Side-chain changes in a minibinder against an amino-acid N-acetyltransferase

Target, an amino-acid N-acetyltransferase from Burkholderiaceae: MKIRAAKDDDLVGIKSLLATCDLPTEDVTTVLIPRFLVAVDDGAATVGSVCLEHLGADALLRSLAVALHLRAAGLGTSLLLAIEREARAMNYGSLWLLTASASQFFANHGYSAVERTDVPDKVRETAQFVRLCPSTAVCMRKHFA

Starting minibinder, 73 residues: NPAKLTRDDRLQLFFDLSEYALKANGGKVSERNQDRLMDKVLEVMAEAAARGTGDMAAMKAELAAFVDELLRE

Predicted complex (target, then binder):
């Protein structure tokens, strides 16, 4: 299993993985690709992804996806920890995310739910928040000291 | 040449050490202790870079010992 920064030729593989996981793909373009990490198997298939969308002092963690046949192998945890290391290296103060079904997973990794009325404008204005994620999705935040 | 690793090489090293450590001793490290384990991975990598040595077996041995200590707590 290889993990690396995404390149432009990963675009199709990333979008295919996200679609298989029922995650938004419509705003994933070559502009966003430099913000992705990918996991690639021996056959060069994209089997994992995660992305940080820039929000100034903070970032939006999005597009965390693992191929269904690999979910029991802990790849999701490894991708989360890798992108958090990148976020700290980029000096982000907090990571934000929206999740419909994985709030306990993120809570176990130090994320806390934030009421939608308490969510900053910079997060509320993202495409993820406004139109791409379900309105029932929970907004969560992890603060880096 | 650990001090001269590219970003992708450091990312791969972090991932490989993290996967090794998560599977050590039968993969019994709790989700709550995984943050401590990741901090240890970063520490081991930084120490290897400072010494100018990149002995993978030595780094894995340090991580296995740390996992063993976590499981005794």
């Amino acid at each position: 299993m290889k993990i690396r920064a995404a390149k432009d030729d990963d675009l199709v593989g990333i979008k295919s993985l996200l679609a298989t996981c029922d995650l938004p793909t419509e705003d994933v373009t070559t502009v966003l690709i430099p913000r992705f990490l990918v996991a690639v198997d021996d056959g060069a298939a994209t089997v994992g992804s995660v992305c940080l969308e820039h929000l100034g002092a903070d970032a939006l963690l999005r597009s965390l996806a693992v191929a269904l046949h690999l979910r029991a192998a802990g790849l999701g945890t490894s991708l989360l920890l890798a992108i958090e290391r990148e976020a700290r290296a980029m000096n982000y103060g907090s990571l934000w995310l929206l999740t419909a079904s994985a709030s306990q997973f993120f809570a176990n990794h130090g994320y806390s739910a934030v009421e939608r009325t308490d969510v900053p404008d910079k997060v509320r204005e993202t495409a993820q928040f406004v139109r791409l994620c379900p309105s029932t999705a929970v907004c969560m935040r992890k603060h880096f000291a | 040449n650990p001090a001269k690793l590219t970003r992708d090489d450091r990312l791969q090293l972090f991932f490989d050490l993290s996967e090794y450590a998560l599977k050590a001793n039968g993969g019994k490290v709790s989700e709550r202790n995984q943050d401590r384990l990741m901090d240890k991975v970063l520490e081991v990598m930084a120490e290897a870079a400072a010494r100018g040595t990149g002995d993978m077996a030595a780094m894995k041995a340090e991580l296995a010992a740390f996992v063993d200590e976590l499981l005794r707590e």

The site comprised the target's N-terminal segment, Met1 to Ala5, a helix face running from Leu75 to Met90, and the strand residues Leu37 and Lys142. All structures and outcomes below were computed, so they are plausible predictions that no experiment has checked. Each design was made from, and compared with, the best one so far, called the template.

Leu11Ile, in the binder's first helix, raised predicted affinity. Leucine had rested against target Ile3, Arg4 and Leu37; isoleucine kept Ile3 and Leu37 and exchanged Arg4 for Glu86. The two side chains are equal in size, so shape probably mattered, although contacts from the second helix also shifted. This design became the template.

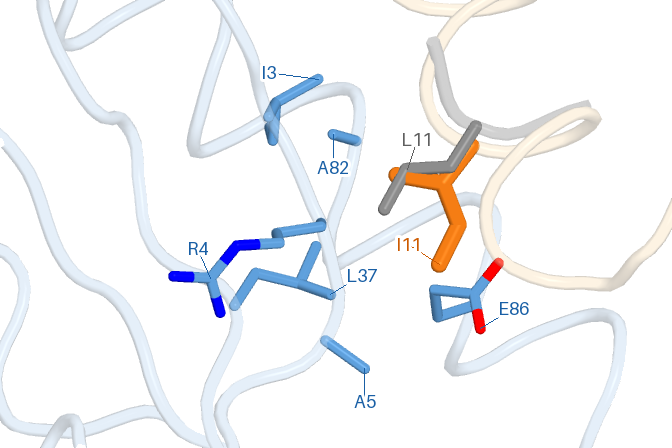
Leu11Ile near target Ile3, Arg4, Leu37 and Glu86, with the old side chain gray, the new one orange and target residues blue. Throughout, dashed lines are the polar contacts of just the one model drawn; the description keeps to bonds found in a majority of the models.

Val29Phe, in a binder loop, left predicted affinity about the same. Valine had touched target His109, whereas the larger ring found no steady partner, and binder Gln34 lost its packing against target Leu81 and His109. These contacts apparently counted for little. The change was not kept.

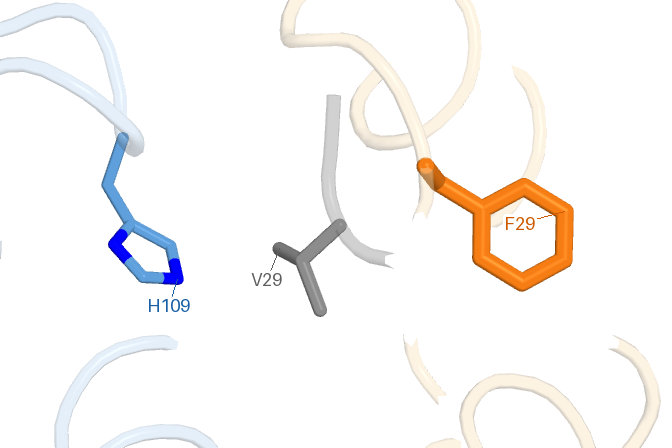
Val29Phe beside target His109.

With Phe15Asp, Glu19Asp and Val29Leu together, predicted affinity fell sharply, and no reliable complex was modelled. Binder Phe15 had sat among target Met1, Ile3, Leu75 and Ser78, Glu19 had hydrogen-bonded to that serine, and Val29 had met target His109. Putting a charge in the largely hydrophobic Phe15 patch was a likely cost, though the changes were not separated.

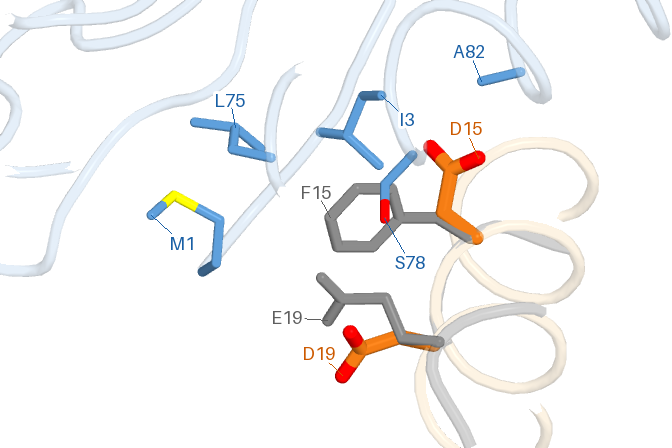
Phe15Asp and Glu19Asp laid onto the earlier design's pose, with target Met1, Ile3, Leu75 and Ser78.

Ile11Val with Phe14Tyr lowered predicted affinity greatly and left the binder's placement uncertain. Valine removed a carbon from the side chain facing target Ile3 and Leu37. Tyrosine added a hydroxyl, which is costly to bury unpaired, to the ring lying against target Leu81, Ala82 and Arg85. Either could have been responsible.

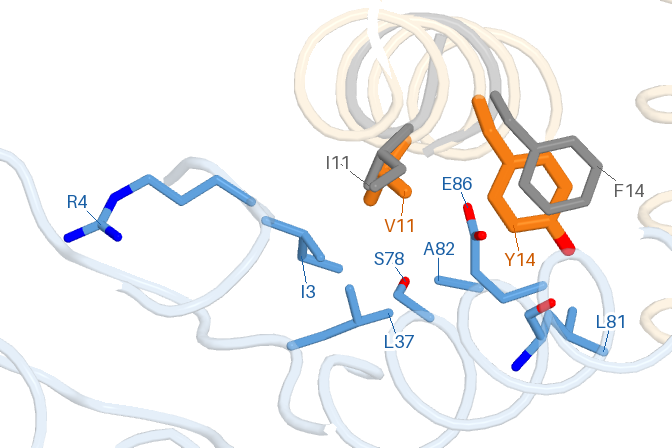
Ile11Val and Phe14Tyr among target Ile3, Leu37, Leu81 and Ala82.

Leu42Asp, in the second helix, produced a large rise in predicted affinity. Leucine had leaned on target Arg85, and aspartate formed a salt bridge with it, while binder Met38 also gained contact with that arginine. Pairing the positive charge plausibly helped in this setting, despite lost contacts near target His109. Asp42 was carried forward.

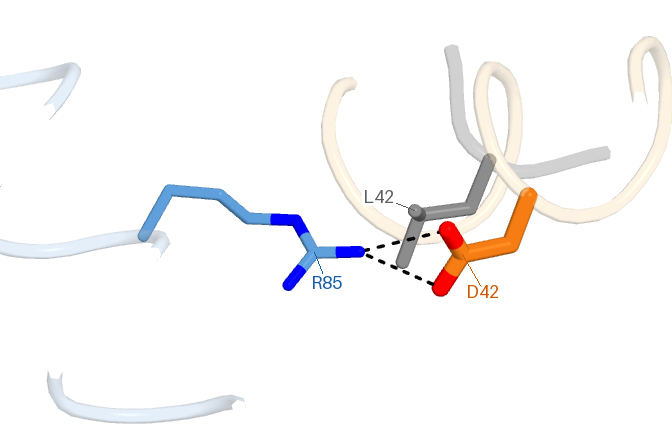
Leu42Asp beside target Arg85, with the old binder laid onto the new pose.

Phe15Val caused a steep fall in predicted affinity. Of the ring's target partners, Met1, Ile3, Leu75 and Ser78, valine reached only Ile3. Binder Gln12 also lost its hydrogen bonds to the target backbone, suggesting that the ring both filled this patch and held its neighbours in position.

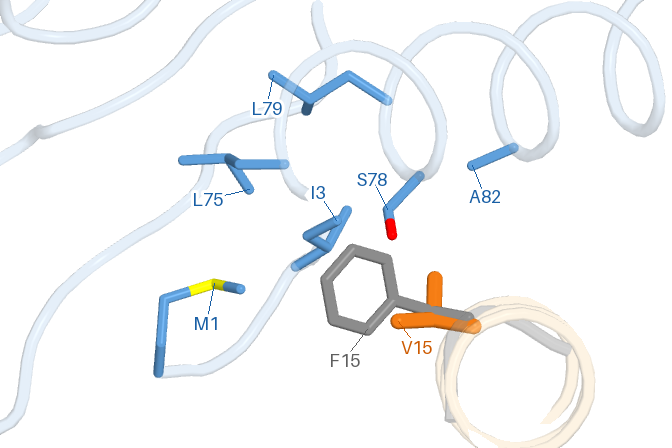
Phe15Val among target Met1, Ile3, Leu75 and Ser78.

After Gln12Trp, predicted affinity was far lower, with no dependable binding arrangement. Glutamine had hydrogen-bonded to the backbone of target Met1 and Ile3 and lain against Lys2. An amide can both donate and accept hydrogen bonds along an exposed backbone, a pairing the bulky indole presumably could not reproduce.

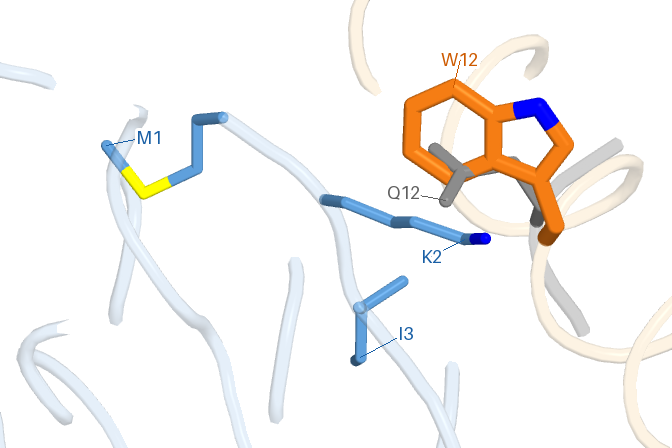
Gln12Trp beside target Met1, Lys2 and Ile3.

Ile11Ala sent predicted affinity far down, and the binder could not be placed with confidence. A lone methyl group was probably too short to fill the space isoleucine had occupied between target Ile3, Leu37 and Glu86.

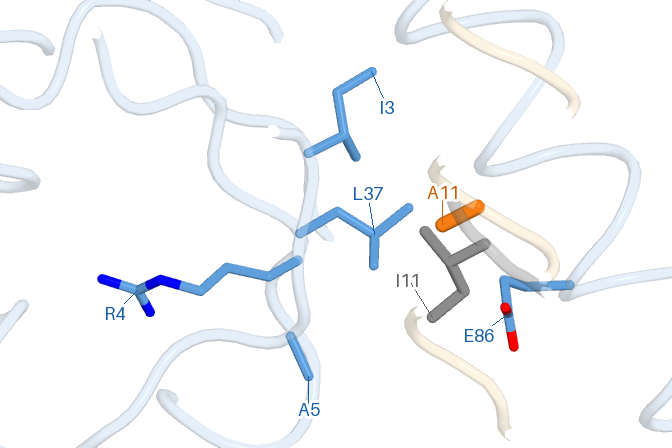
Ile11Ala near target Ile3, Leu37 and Glu86.

With Phe14Trp and Ala49Arg, predicted affinity rose. Tryptophan retained phenylalanine's contacts with target Leu81 and Arg85, gave up Ala82, and added a hydrogen bond to the Leu81 backbone, which its ring NH makes possible. Binder position 49 had no steady target contact before or after. That made Trp14 the likelier contributor, but neither change was tested alone. Both entered the template.

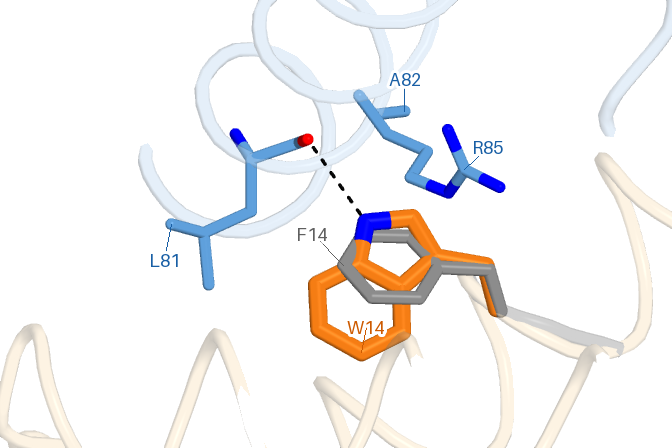
Phe14Trp against target Leu81, Ala82 and Arg85.

Phe15Ile brought a large fall in predicted affinity and no trustworthy model of the complex. As with valine, being hydrophobic was not enough. Spanning the gap from target Met1 and Ile3 to Leu75 and Ser78 seemed to require the reach and flat face of the ring.

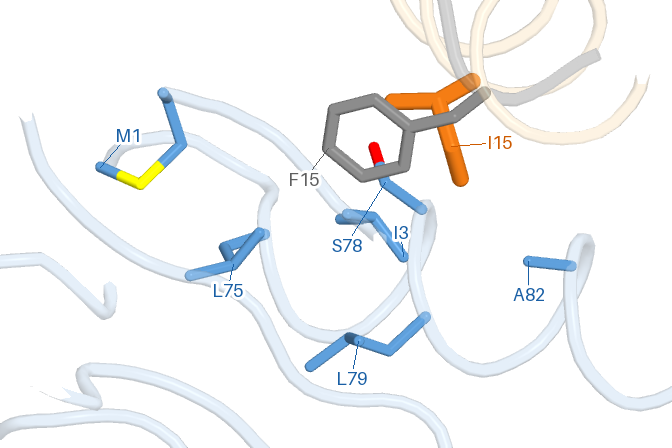
Phe15Ile among target Met1, Ile3, Leu75 and Ser78.

Glu19Tyr lowered predicted affinity. Glutamate had lain against target Ser78, while tyrosine only grazed Ser78 and Ala73. The aromatic ring apparently found little surface to cover here, and the template stayed as it was.

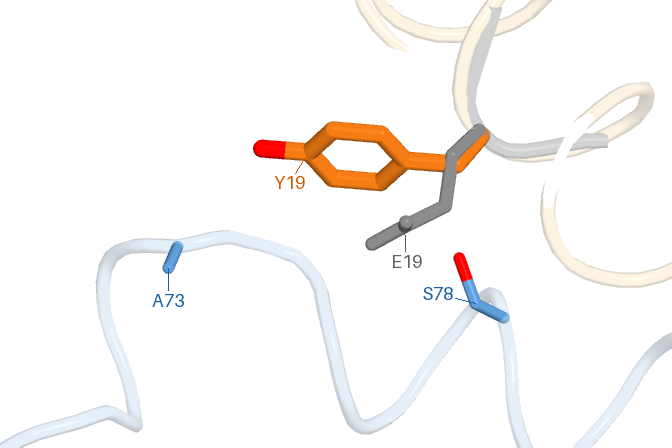
Glu19Tyr near target Ala73 and Ser78.

Arg7His made no clear difference to predicted affinity. The salt bridge to target Glu86 gave way to a hydrogen bond and close contact with the same residue. Elsewhere, binder Arg10 lost its bridge to that glutamate and binder Asp35 gained one to target Arg85, so gains and losses may have balanced. Arg7 was retained.

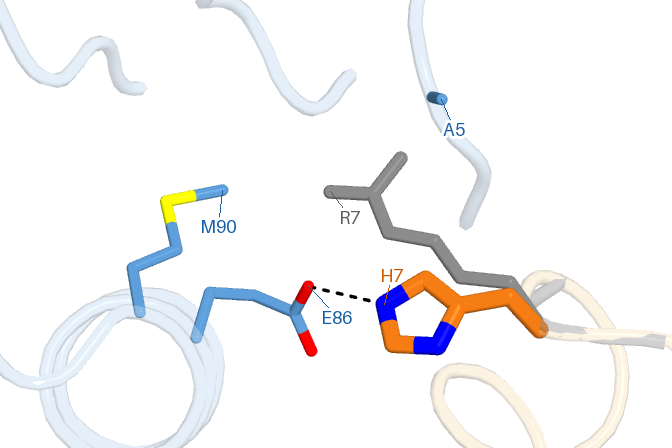
Arg7His near target Ala5, Glu86 and Met90.

Combining Asp16Met, Leu22Asn and Met38Asp cut predicted affinity severely, leaving the bound position unresolved. In the template, Asp16 had only brushed target Met1, Leu22 had covered target Thr77, and Met38 had lain along target Arg85 and Arg88. Replacing the latter two binder residues with short polar ones may have removed useful packing, but no single change could be blamed.

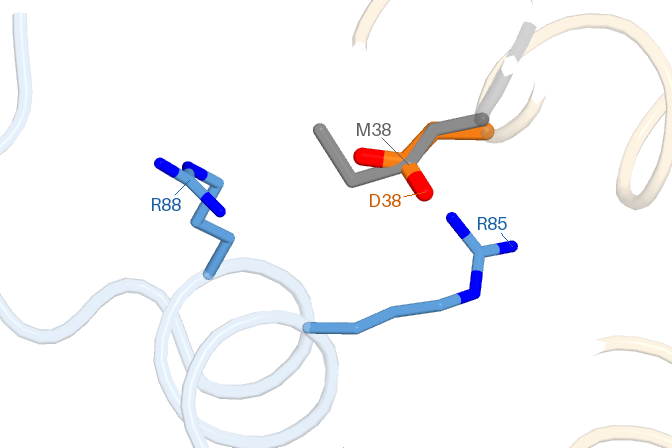
Met38Asp beside target Arg85 and Arg88.

With Asp8Trp, predicted affinity dropped steeply and no convincing complex emerged. Aspartate had touched target Arg4 and hydrogen-bonded to the backbone of Ala5. Tryptophan cannot accept such a bond and needs much more room, either of which could explain the fall.

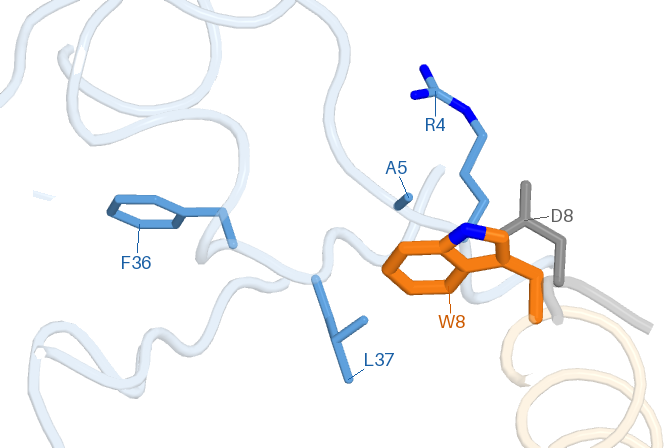
Asp8Trp near target Arg4, Ala5, Phe36 and Leu37.

Arg10Gln, Ile11Met and Asp42Asn together gave far lower predicted affinity, without a reliable placement. The changes removed the charges behind the salt bridges from binder Arg10 to target Glu86 and from binder Asp42 to target Arg85. They also set a more flexible side chain opposite target Ile3 and Leu37. Their separate costs remained unknown.

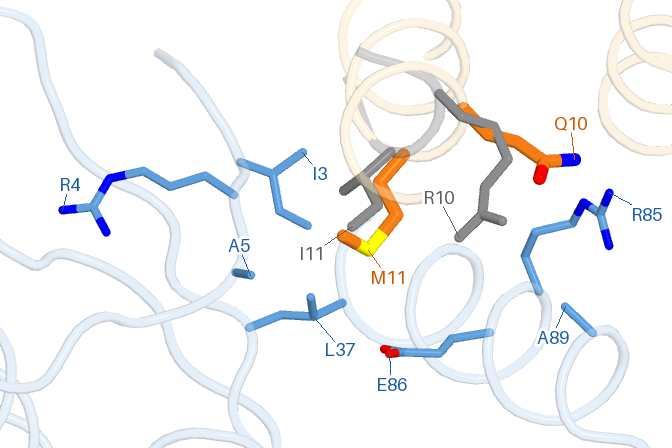
Ile11Met and Arg10Gln with target Ile3, Leu37, Arg85 and Glu86.

For Arg10Tyr, Gln12Ser and Glu31Gln, the fall in predicted affinity was large, and the modelled complex was uncertain. Binder Arg10 had paired with target Glu86, and binder Glu31 with target Arg88 and Lys142; neutral replacements could not form those salt bridges. Serine was also probably too short to make glutamine's bonds to the target backbone. Any of these could have contributed.

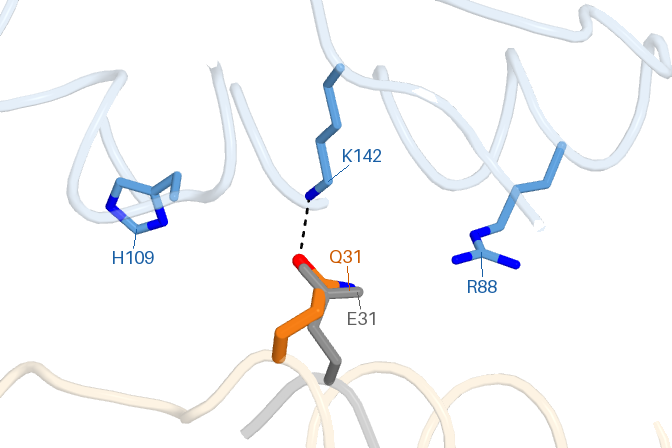
Glu31Gln near target Arg88, His109 and Lys142.

Val29Phe, Asp39Ala and Asp42Leu jointly raised predicted affinity, and all were carried forward. Binder Phe29 made glancing contact with target Leu81, where valine had by then had no steady partner. Position 39 had none in either form, and position 42 lost its salt bridge to target Arg85. Binder Leu22 and Gln34 gained contact with target Leu81, while Trp14 shifted its packing to target Ala82.

These contacts did not readily explain the rise, since on earlier templates Val29Phe alone had been neutral and aspartate had far outperformed leucine at position 42. The value of Asp42 may have depended on the surrounding sequence.

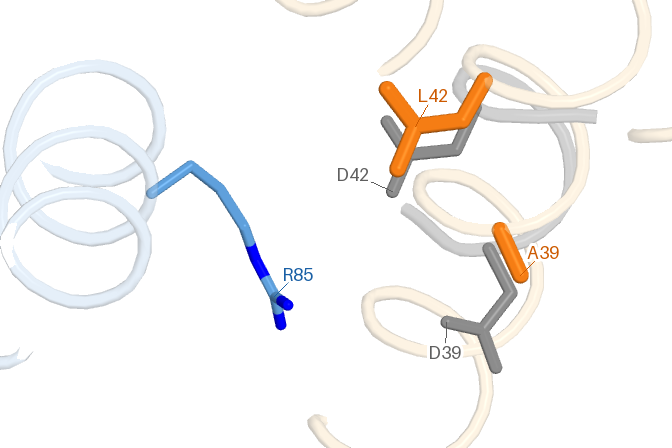
Asp42Leu and Asp39Ala with target Arg85.

Asp8Leu reduced predicted affinity greatly, and the binder had no well-defined position. Leucine is much closer to aspartate in size than tryptophan is, yet it fared poorly too. The shared problem was probably loss of the carboxylate that had bonded to the target's Ala5 backbone beside Arg4.

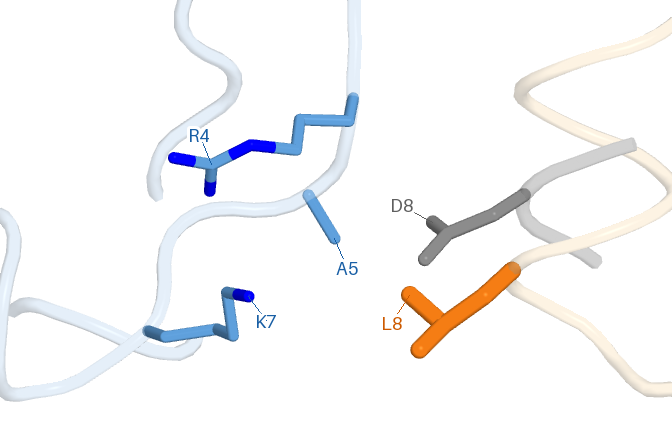
Asp8Leu near target Arg4, Ala5 and Lys7.

With Glu19Gln, predicted affinity held roughly steady. Both side chains only skimmed target Ser78, so the negative charge seemed dispensable here. The template kept Glu19.

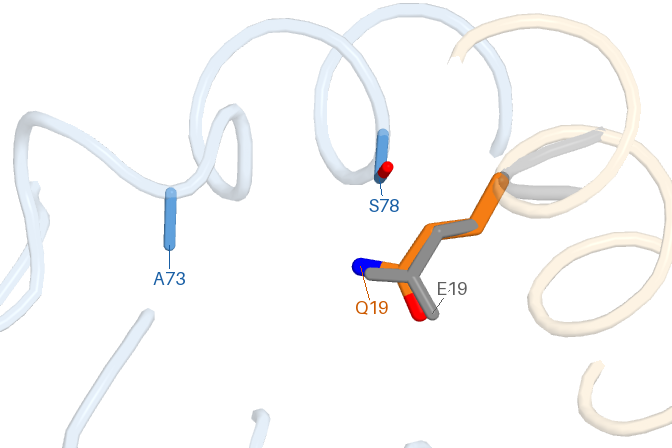
Glu19Gln near target Ala73 and Ser78.

The best design overall was the one produced by Val29Phe, Asp39Ala and Asp42Leu: NPAKLTRDDRIQLWFDLSEYALKANGGKFSERNQDRLMAKVLEVMAEARARGTGDMAAMKAELAAFVDELLRE

It differed from the start by Leu11Ile, Phe14Trp, Val29Phe, Asp39Ala and Ala49Arg, with position 42 back at leucine. Its predicted affinity was far above that of the start, and its interface was modelled with confidence.

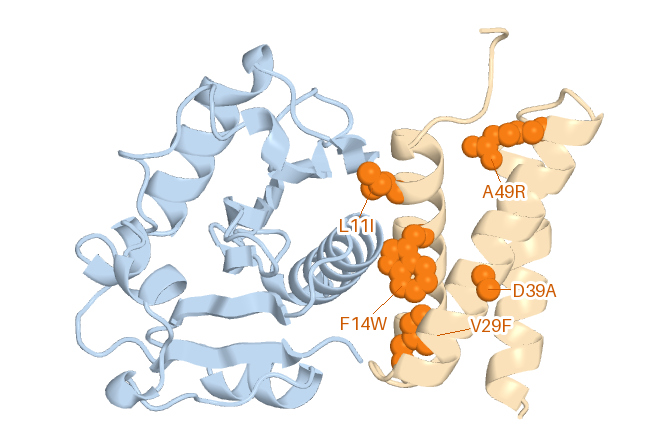
The whole final complex, with the target pale blue, the binder pale orange and side chains that differ from the start as orange spheres.

The predictions favored a first helix that combined hydrophobic fit with hydrogen bonds to the target backbone. The fit came from Ile11 against target Ile3 and Leu37, and Phe15 between the target's N-terminal segment and helix. The hydrogen bonds ran from Asp8 to target Ala5, from Gln12 to target Met1 and Ile3, and from Trp14 to target Leu81, although tryptophan's benefit was never isolated. Around this core, binder Arg7 and Arg10 paired with target Glu86, while binder Glu31 and Asp35 met the target's basic Arg85, Arg88 and Lys142. Binder Leu22 and Met38 added packing.

Histidine was tolerated at binder position 7 and glutamine at 19, and an acid at 42 helped on one template without being required in the best design. The predictions argued against smaller side chains at 11, valine or isoleucine in place of the ring at 15, tyrosine at 19, and hydrophobic replacements for the backbone-binding residues at 8 and 12.